The target was a tyrosine-protein kinase from the plant family Cannabaceae, possibly a single domain of the full protein.

Target sequence: MRLKVAKETANAITYLHTAFARPIIHRGIAPSNIFIDKDSIPKLCNFDQAITIPEGETHVEVDRVTGTYSYLEHAYALSGIVTEHTDIYSFGVVLLFLISGKRPSCSIIHDDEQQKEGGINEEKEVQLQAFLKLAWSCLKENGEDRPLMIDVAKELVKIERSSR

Its site included a helix bearing Ala12, Tyr15 and Leu16, a strand running from Ile41 to Leu44, and loops carrying Phe20, Arg22, Cys45 and Phe47. The binder was an 83-residue miniprotein.

Starting sequence: MKFSFEDLKNLEGVTAEDVIELMEEARRKNEESDSPSVSEEEYQLLIIQTPGIGISVTDDGPVLTLPDGSRARKDENGRFVEV

A model of the two together, with the target as the first chain:
């Protein structure tokens, strides 16, 4: 279920970034803005802070930084610079949240035994490590080193299919 | 010009009732014409300006959940249809 939620949330963000004439950046990617219905289908909500990157530009500078502090890309939080990378970073934090239900920490990566729901077998350990590696790639300090959302979504499909 | 400044100002503070009225107007236009009922700019503005709107992307493509709980999508002709 968590992998499905991650995949379909990534699809929604990819839709905002790619399906329109210019990328729409949500700026508030966080669990509080992702609602899961009875069929386990995530809805991305709360677009009142969303911003469109203008024609011919790669970023927008804003005067006021909004969003949930622990989910904010550092460049955005410090400088008000909004790019596609802004949402990718926040999604990386969401991936860590989906694993643990806690705020992001290195302890998830270092102590995989903290998540004791039914234990971890070999197949689930492989998926977990791939999932964590993906989350880490979204959280790289330089936005240019992060994957695009479409690549994140494709990797989640690949991880889901690797359940051997 | 993809968006007019006045369109953004006019849609500020959009309510659930306003969205329902827009959807009813779009349905009427679909019955009267084969033209797209919602432009790309109007669709983008609806997403950004409508409090309580949600976006889901499933195997069948993107679906909006409107403030009243009803669901809608754009079809292959650009028409805004209830799902």
């Amino acid at each position: 279920m968590r992998l499905k939620v991650a995949k379909e949330t990534a699809n929604a963000i990819t839709y905002l970034h790619t399906a329109f004439a210019r990328p729409i950046i949500h700026r508030g990617i966080a669990p509080s803005n992702i609602f899961i219905d009875k069929d386990s289908i995530p809805k991305l909500c709360n677009f009142d802070q969303a911003i469109t990157i203008p024609e011919g530009e790669t970023h927008v500078e804003v005067d006021r930084v909004t969003g949930t502090y622990s989910y904010l890309e550092h460049a955005y939080a410090l400088s008000g610079i909004v790019t596609e990378h802004t949402d990718i970073y926040s999604f990386g934090v969401v991936l860590l949240f989906l694993i643990s239900g806690k705020r992001p920490s290195c302890s998830i990566i270092h102590d995989d035994e903290q998540q004791k729901e039914g234990g971890i077998n070999e197949e689930k350990e492989v998926q977990l490590q791939a999932f964590l590696k993906l989350a880490w790639s979204c959280l790289k300090e330089n936005g240019e080193d992060r994957p695009l959302m479409i690549d994140v979504a494709k990797e989640l499909v690949k991880i889901e299919r690797s359940s051997r | 010009m993809k968006f007019s400044f006045e369109d953004l100002k006019n849609l500020e503070g959009v309510t659930a009732e306003d969205v329902i009225e827009l959807m009813e107007e779009a349905r009427r236009k679909n019955e009267e014409s084969d033209s797209p009922s919602v432009s790309e700019e109007e669709y983008q503005l609806l997403i950004i300006q409508t409090p309580g709107i949600g976006i889901s992307v499933t195997d069948d493509g993107p679906v909006l959940t409107l403030p009243d709980g009803s669901r809608a999508r754009k079809d292959e002709n650009g028409r805004f249809v209830e799902v």

The binder's third helix lay against target Phe20, and its first strand made a backbone hydrogen bond with target Leu44. All structures were computed, so every binding effect below is a prediction rather than a measurement. Each design was built on and compared with the best so far, called the reference.

The first design carried Ser56Trp, and its predicted effect on binding was unfavorable. Ser56, in the binder's first strand, had hydrogen-bonded to the backbone of target Pro42. With tryptophan, the binder could not be placed reliably, perhaps because the large ring did not fit there.

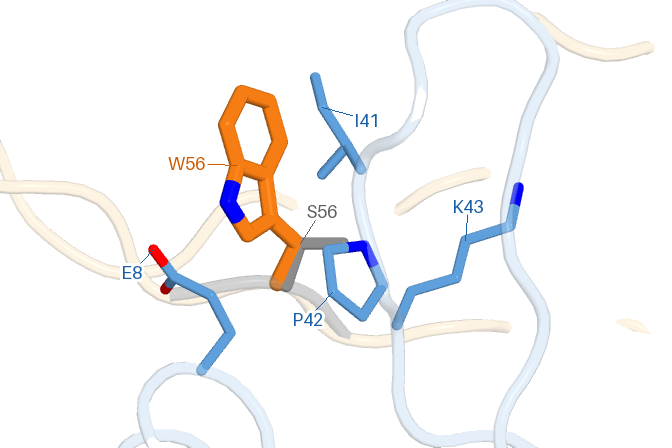
Ser56Trp near target Ile41, Pro42 and Lys43, with the old side chain gray, the new one orange and target residues blue. Here and below, any dashes link polar atoms that lie close in one sampled model; the text goes by what most predictions agree on, which may be fewer bonds.

When introduced into the binder's third helix, Ile47Arg impaired predicted binding. The isoleucine had rested against target Phe20 and Phe47, and the variant had no dependable placement. A charged side chain presumably suited this aromatic surface poorly.

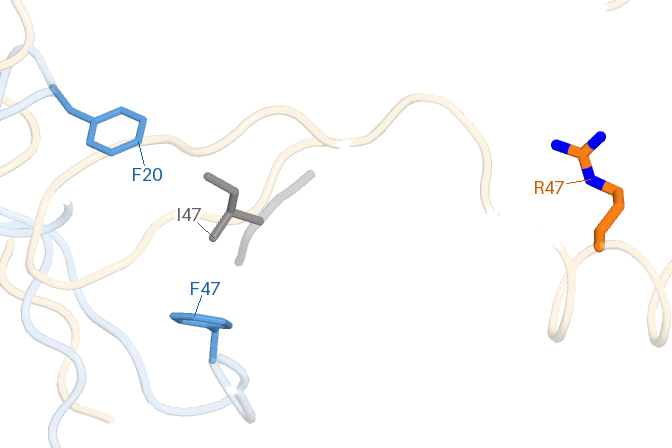
Ile47Arg, overlaid on the reference pose, with target Phe20 and Phe47.

According to the model, Ile47Thr probably impaired recognition of the target, and its position too was uncertain. Threonine is branched like isoleucine but smaller and more polar. Together, the two replacements suggested that this arrangement needed hydrophobic bulk at binder position 47.

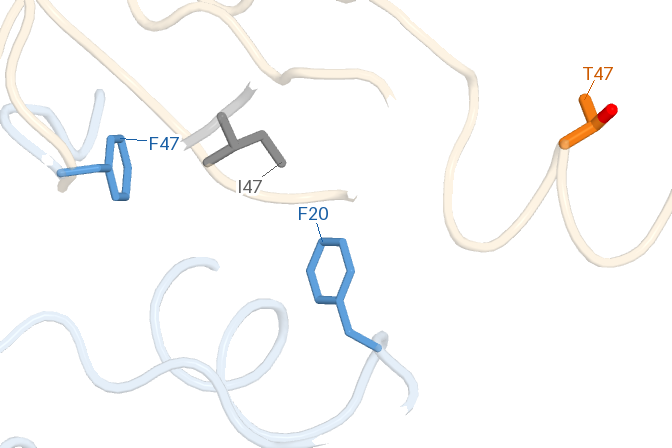
Ile47Thr, overlaid on the reference pose, with target Phe20 and Phe47.

The next design combined Gln44Lys, Ile48Met and Pro62Gly, with a detrimental effect on predicted affinity. In the third helix, Gln44 had contacted target Phe20 and Ile24 and hydrogen-bonded to Thr52, while Ile48 only grazed the surface. Pro62, in the second strand, had lain against target Tyr15. No trustworthy complex emerged, and no single replacement could be blamed.

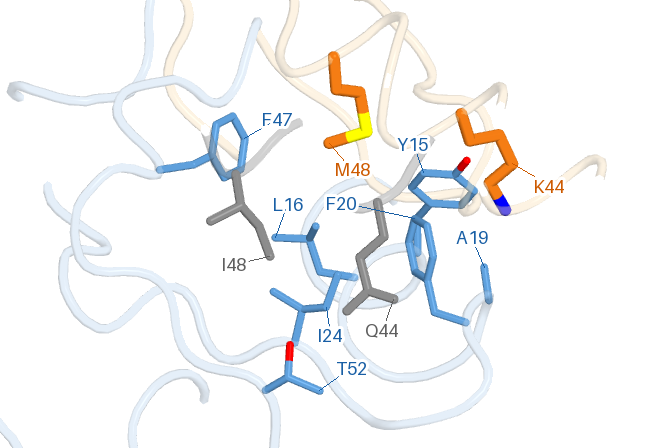
Ile48Met and Gln44Lys, overlaid on the reference pose, with target Phe20, Ile24, Phe47 and Thr52.

Upon the replacement Tyr43Arg, the complex was predicted to form less readily. Tyr43, in the binder's third helix, had leaned on target Phe20. The variant's placement was unresolved, possibly because flexible, charged arginine was a poor substitute for contact between rings.

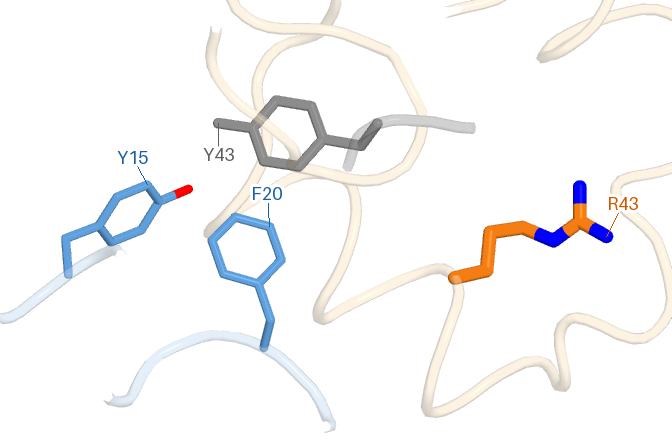
Tyr43Arg, overlaid on the reference pose, with target Tyr15 and Phe20.

Together, Glu40Tyr, Gln44Arg and Thr65Ile made the modelled binder stick less tightly. Glu40, in the third helix, had brushed target Phe20, and Thr65, in the second strand, had met target Lys43. Arginine also displaced the glutamine that bonded to target Thr52. Without a reliable complex, these effects could not be separated.

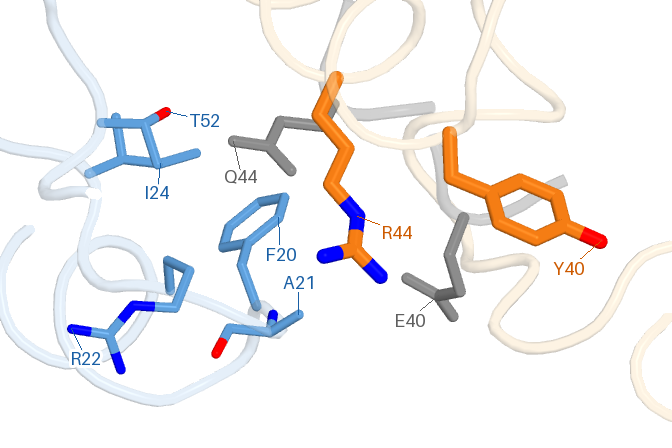
Gln44Arg and Glu40Tyr near target Phe20, Arg22, Ile24 and Thr52.

For Ile55Glu, the computed effect on binding was unfavorable. Ile55 had nestled against target Tyr15 and Phe47 while its backbone bonded to target Leu44. The variant found no convincing position, consistent with the cost of burying a carboxylate among nonpolar groups.

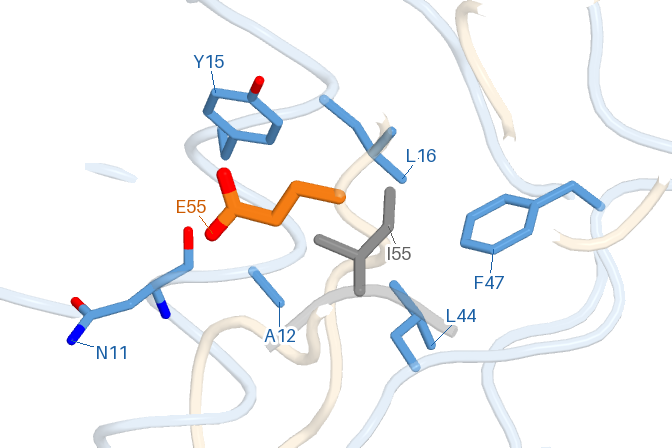
Ile55Glu, overlaid on the reference pose, with target Tyr15, Leu44 and Phe47.

Introduced together, Ile53Thr, Ile55Ala and Pro62Arg weakened predicted binding and left the placement in doubt. Ile53, in a binder loop, had touched target Phe47, Pro62 had touched target Tyr15, and Ile55 had touched both. Reduced hydrophobic cover over these rings was a plausible cause, although no replacement was isolated.

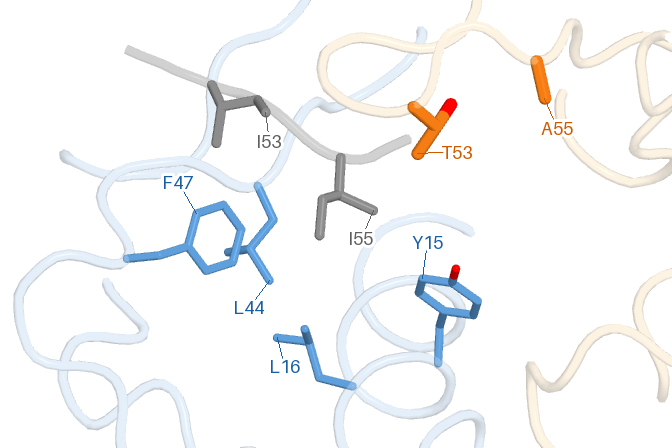
Ile55Ala and Ile53Thr, overlaid on the reference pose, with target Tyr15, Leu44 and Phe47.

In the model, Gly54Phe greatly enhanced recognition of the target. Lacking a side chain, this first-strand glycine had only skimmed target Leu44, Cys45 and Phe47. Phenylalanine settled against target Phe35, Lys43 and Cys45, apparently filling unused space with nonpolar surface. Binder Ser56 traded its hydrogen bond to target Pro42 for contact with target Lys43, which binder Thr65 released. This design became the reference.

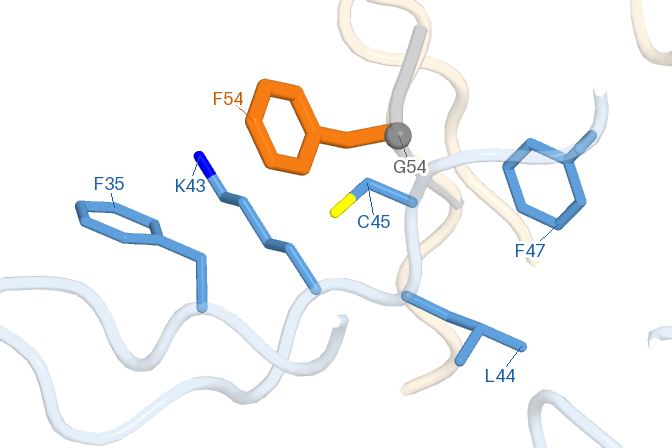
Gly54Phe with target Phe35, Lys43 and Cys45.

Ser56Trp was then tried in this background, and its effect on predicted affinity was strongly detrimental. The serine had now been resting against target Lys43, and tryptophan again left the binder without a credible position. Both results suggested limited room at this point in the strand.

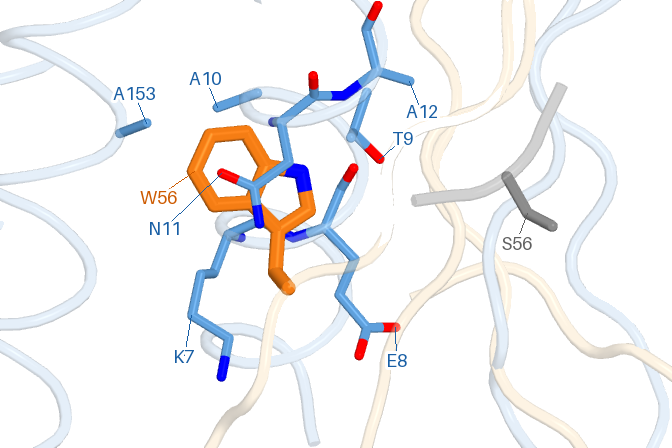
Ser56Trp, overlaid on the reference pose, with target Glu8, Asn11 and Ala12.

With Glu40Arg, the complex was expected to form far less readily, and it could not be modelled reliably. Binder Glu40 had made only glancing contact with target Ala19, Phe20 and Ala21, too little to explain the loss. The charge reversal may have mattered, since target Arg22 lay in the same loop.

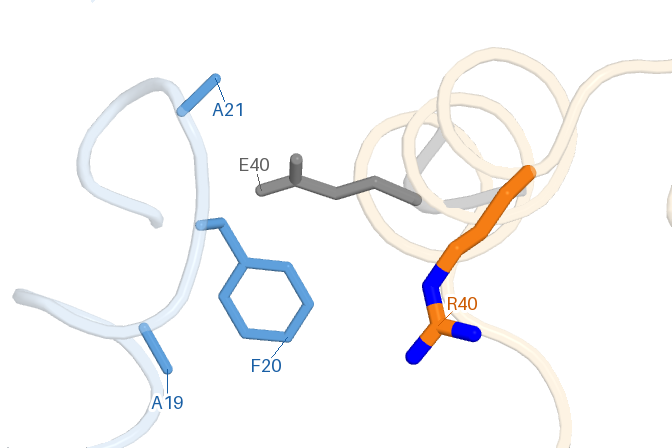
Glu40Arg, overlaid on the reference pose, with target Ala19, Phe20 and Ala21.

The combination of Glu40Asp, Gln44Ile and Phe54Leu loosened the binder's predicted hold. Asp40 made no lasting contact. Ile44 kept target Phe20 but lost Ile24 and, having no polar side-chain group, the hydrogen bond to Thr52. Leu54 retained target Lys43 and Cys45 but not Phe35.

Elsewhere, binder Glu41 gained contact with target Ala21, and binder Gln49 bonded to the backbone of target Ala50. Binder Tyr43 and Ile47 both left target Phe20, and Tyr43 lost a hydrogen bond that it made to target Tyr15 in the reference. The losses apparently outweighed the gains, but could not be assigned to one replacement.

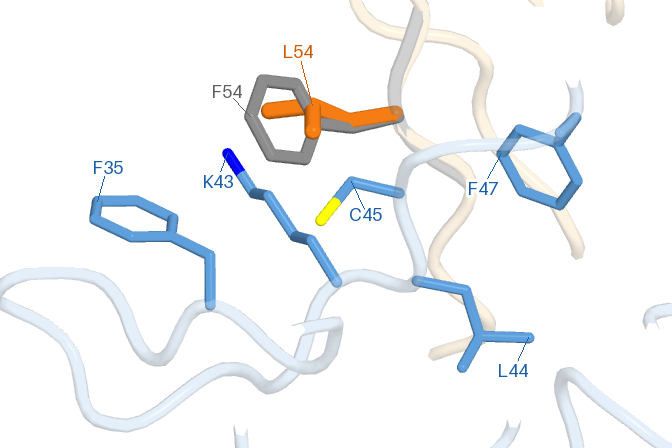
Phe54Leu with target Phe35, Lys43 and Cys45.

For Glu31Ala, Glu41Ala and Gln44Glu together, the predicted effect on binding was highly favorable. Position 31, in the binder's second helix, had no persistent target contact before or after. In the third helix, Ala41 met target Arg22, whereas the glutamate had made no stable contact. Glu44 kept target Phe20, gave up Ile24 and Thr52, and hydrogen-bonded to the backbone of Ala21, where a carboxylate could accept a bond from the amide.

The binder also shifted. Its Leu45 reached target Ala50 and Ile51, and its Ile48 reached target Leu16. Binder Tyr43 and Ile47 again left target Phe20, and the bond from Tyr43 to target Tyr15 disappeared, so these contacts seemed dispensable in the new arrangement. Better seating of the helix may have explained the gain, though no replacement could be credited alone. All three were carried forward in the new reference.

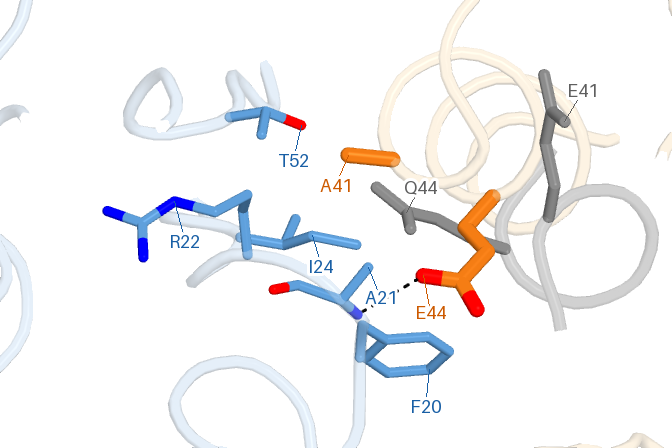
Gln44Glu and Glu41Ala with target Phe20, Ala21 and Arg22.

When introduced into this binder, Phe54Tyr had essentially no effect on predicted binding. After the shift, Phe54 had contacted target Lys43 and Cys45, and tyrosine did likewise. The hydroxyl seemed tolerated without adding anything, and phenylalanine was retained.

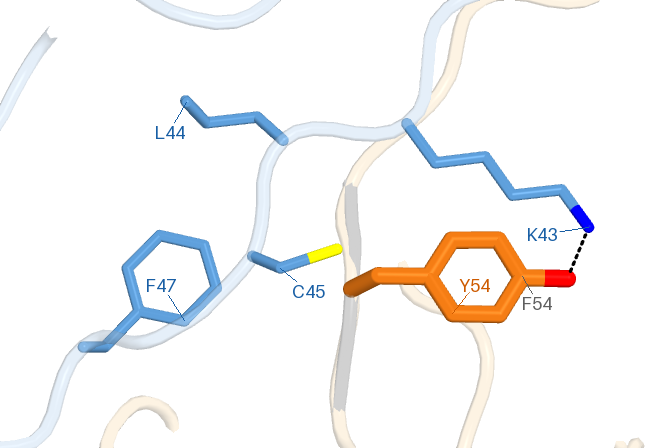
Phe54Tyr with target Lys43 and Cys45.

By the model's account, Ile53Arg severely impaired recognition. The loop isoleucine had covered target Phe47, and the variant could not be positioned with confidence. As with the earlier design containing threonine here, a polar side chain probably made a poor partner for that ring.

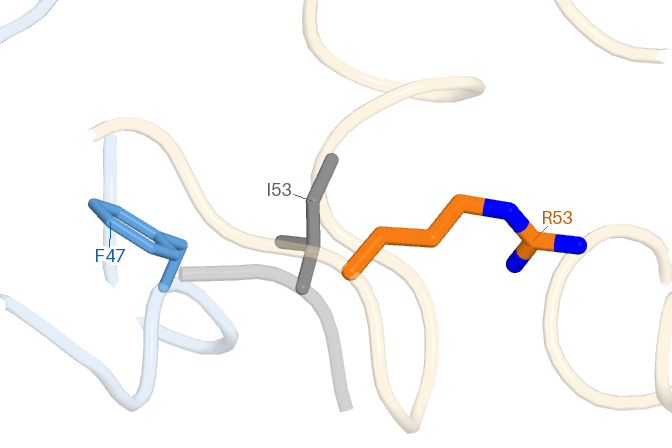
Ile53Arg, overlaid on the reference pose, with target Phe47.

The best design therefore carried Glu31Ala, Glu41Ala, Gln44Glu and Gly54Phe. Its interface was modelled with confidence, and its predicted binding far exceeded that of the starting design.

Final sequence: MKFSFEDLKNLEGVTAEDVIELMEEARRKNAESDSPSVSEAEYELLIIQTPGIFISVTDDGPVLTLPDGSRARKDENGRFVEV

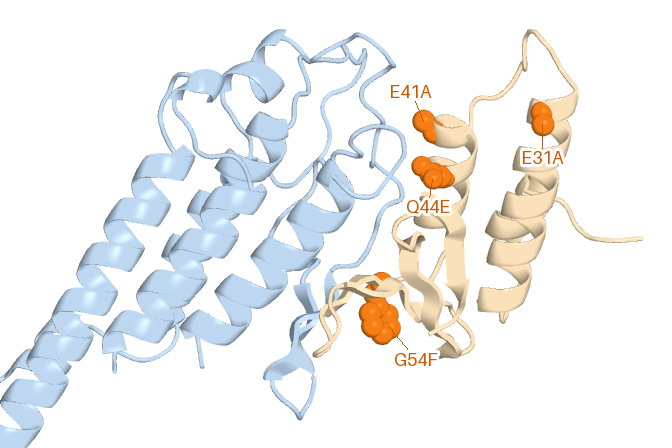
The final complex, with the target pale blue, the binder pale orange and side chains differing from the start as orange spheres.

Overall, the predictions favored hydrophobic cover over target Tyr15, Phe20 and Phe47. Binder Ile48, Ile53 and Ile55 supplied much of it, supported by Pro62, Leu64 and Phe80, while Ile55 also bonded through its backbone to target Leu44. An aromatic ring at binder position 54, against target Lys43 and Cys45, gave the clearest single gain, and serine was preferred to tryptophan at 56. Along the helix, Ala41 and Glu44 were favored as part of a set, with Glu44 and Gln49 hydrogen-bonding to the backbone of target loops.

The predictions disfavored charged side chains at binder positions 53 and 55, and arginine at 40. Arginine at 43 and arginine or threonine at 47 were also unfavorable in the starting arrangement, although neither position was retested after the binder shifted.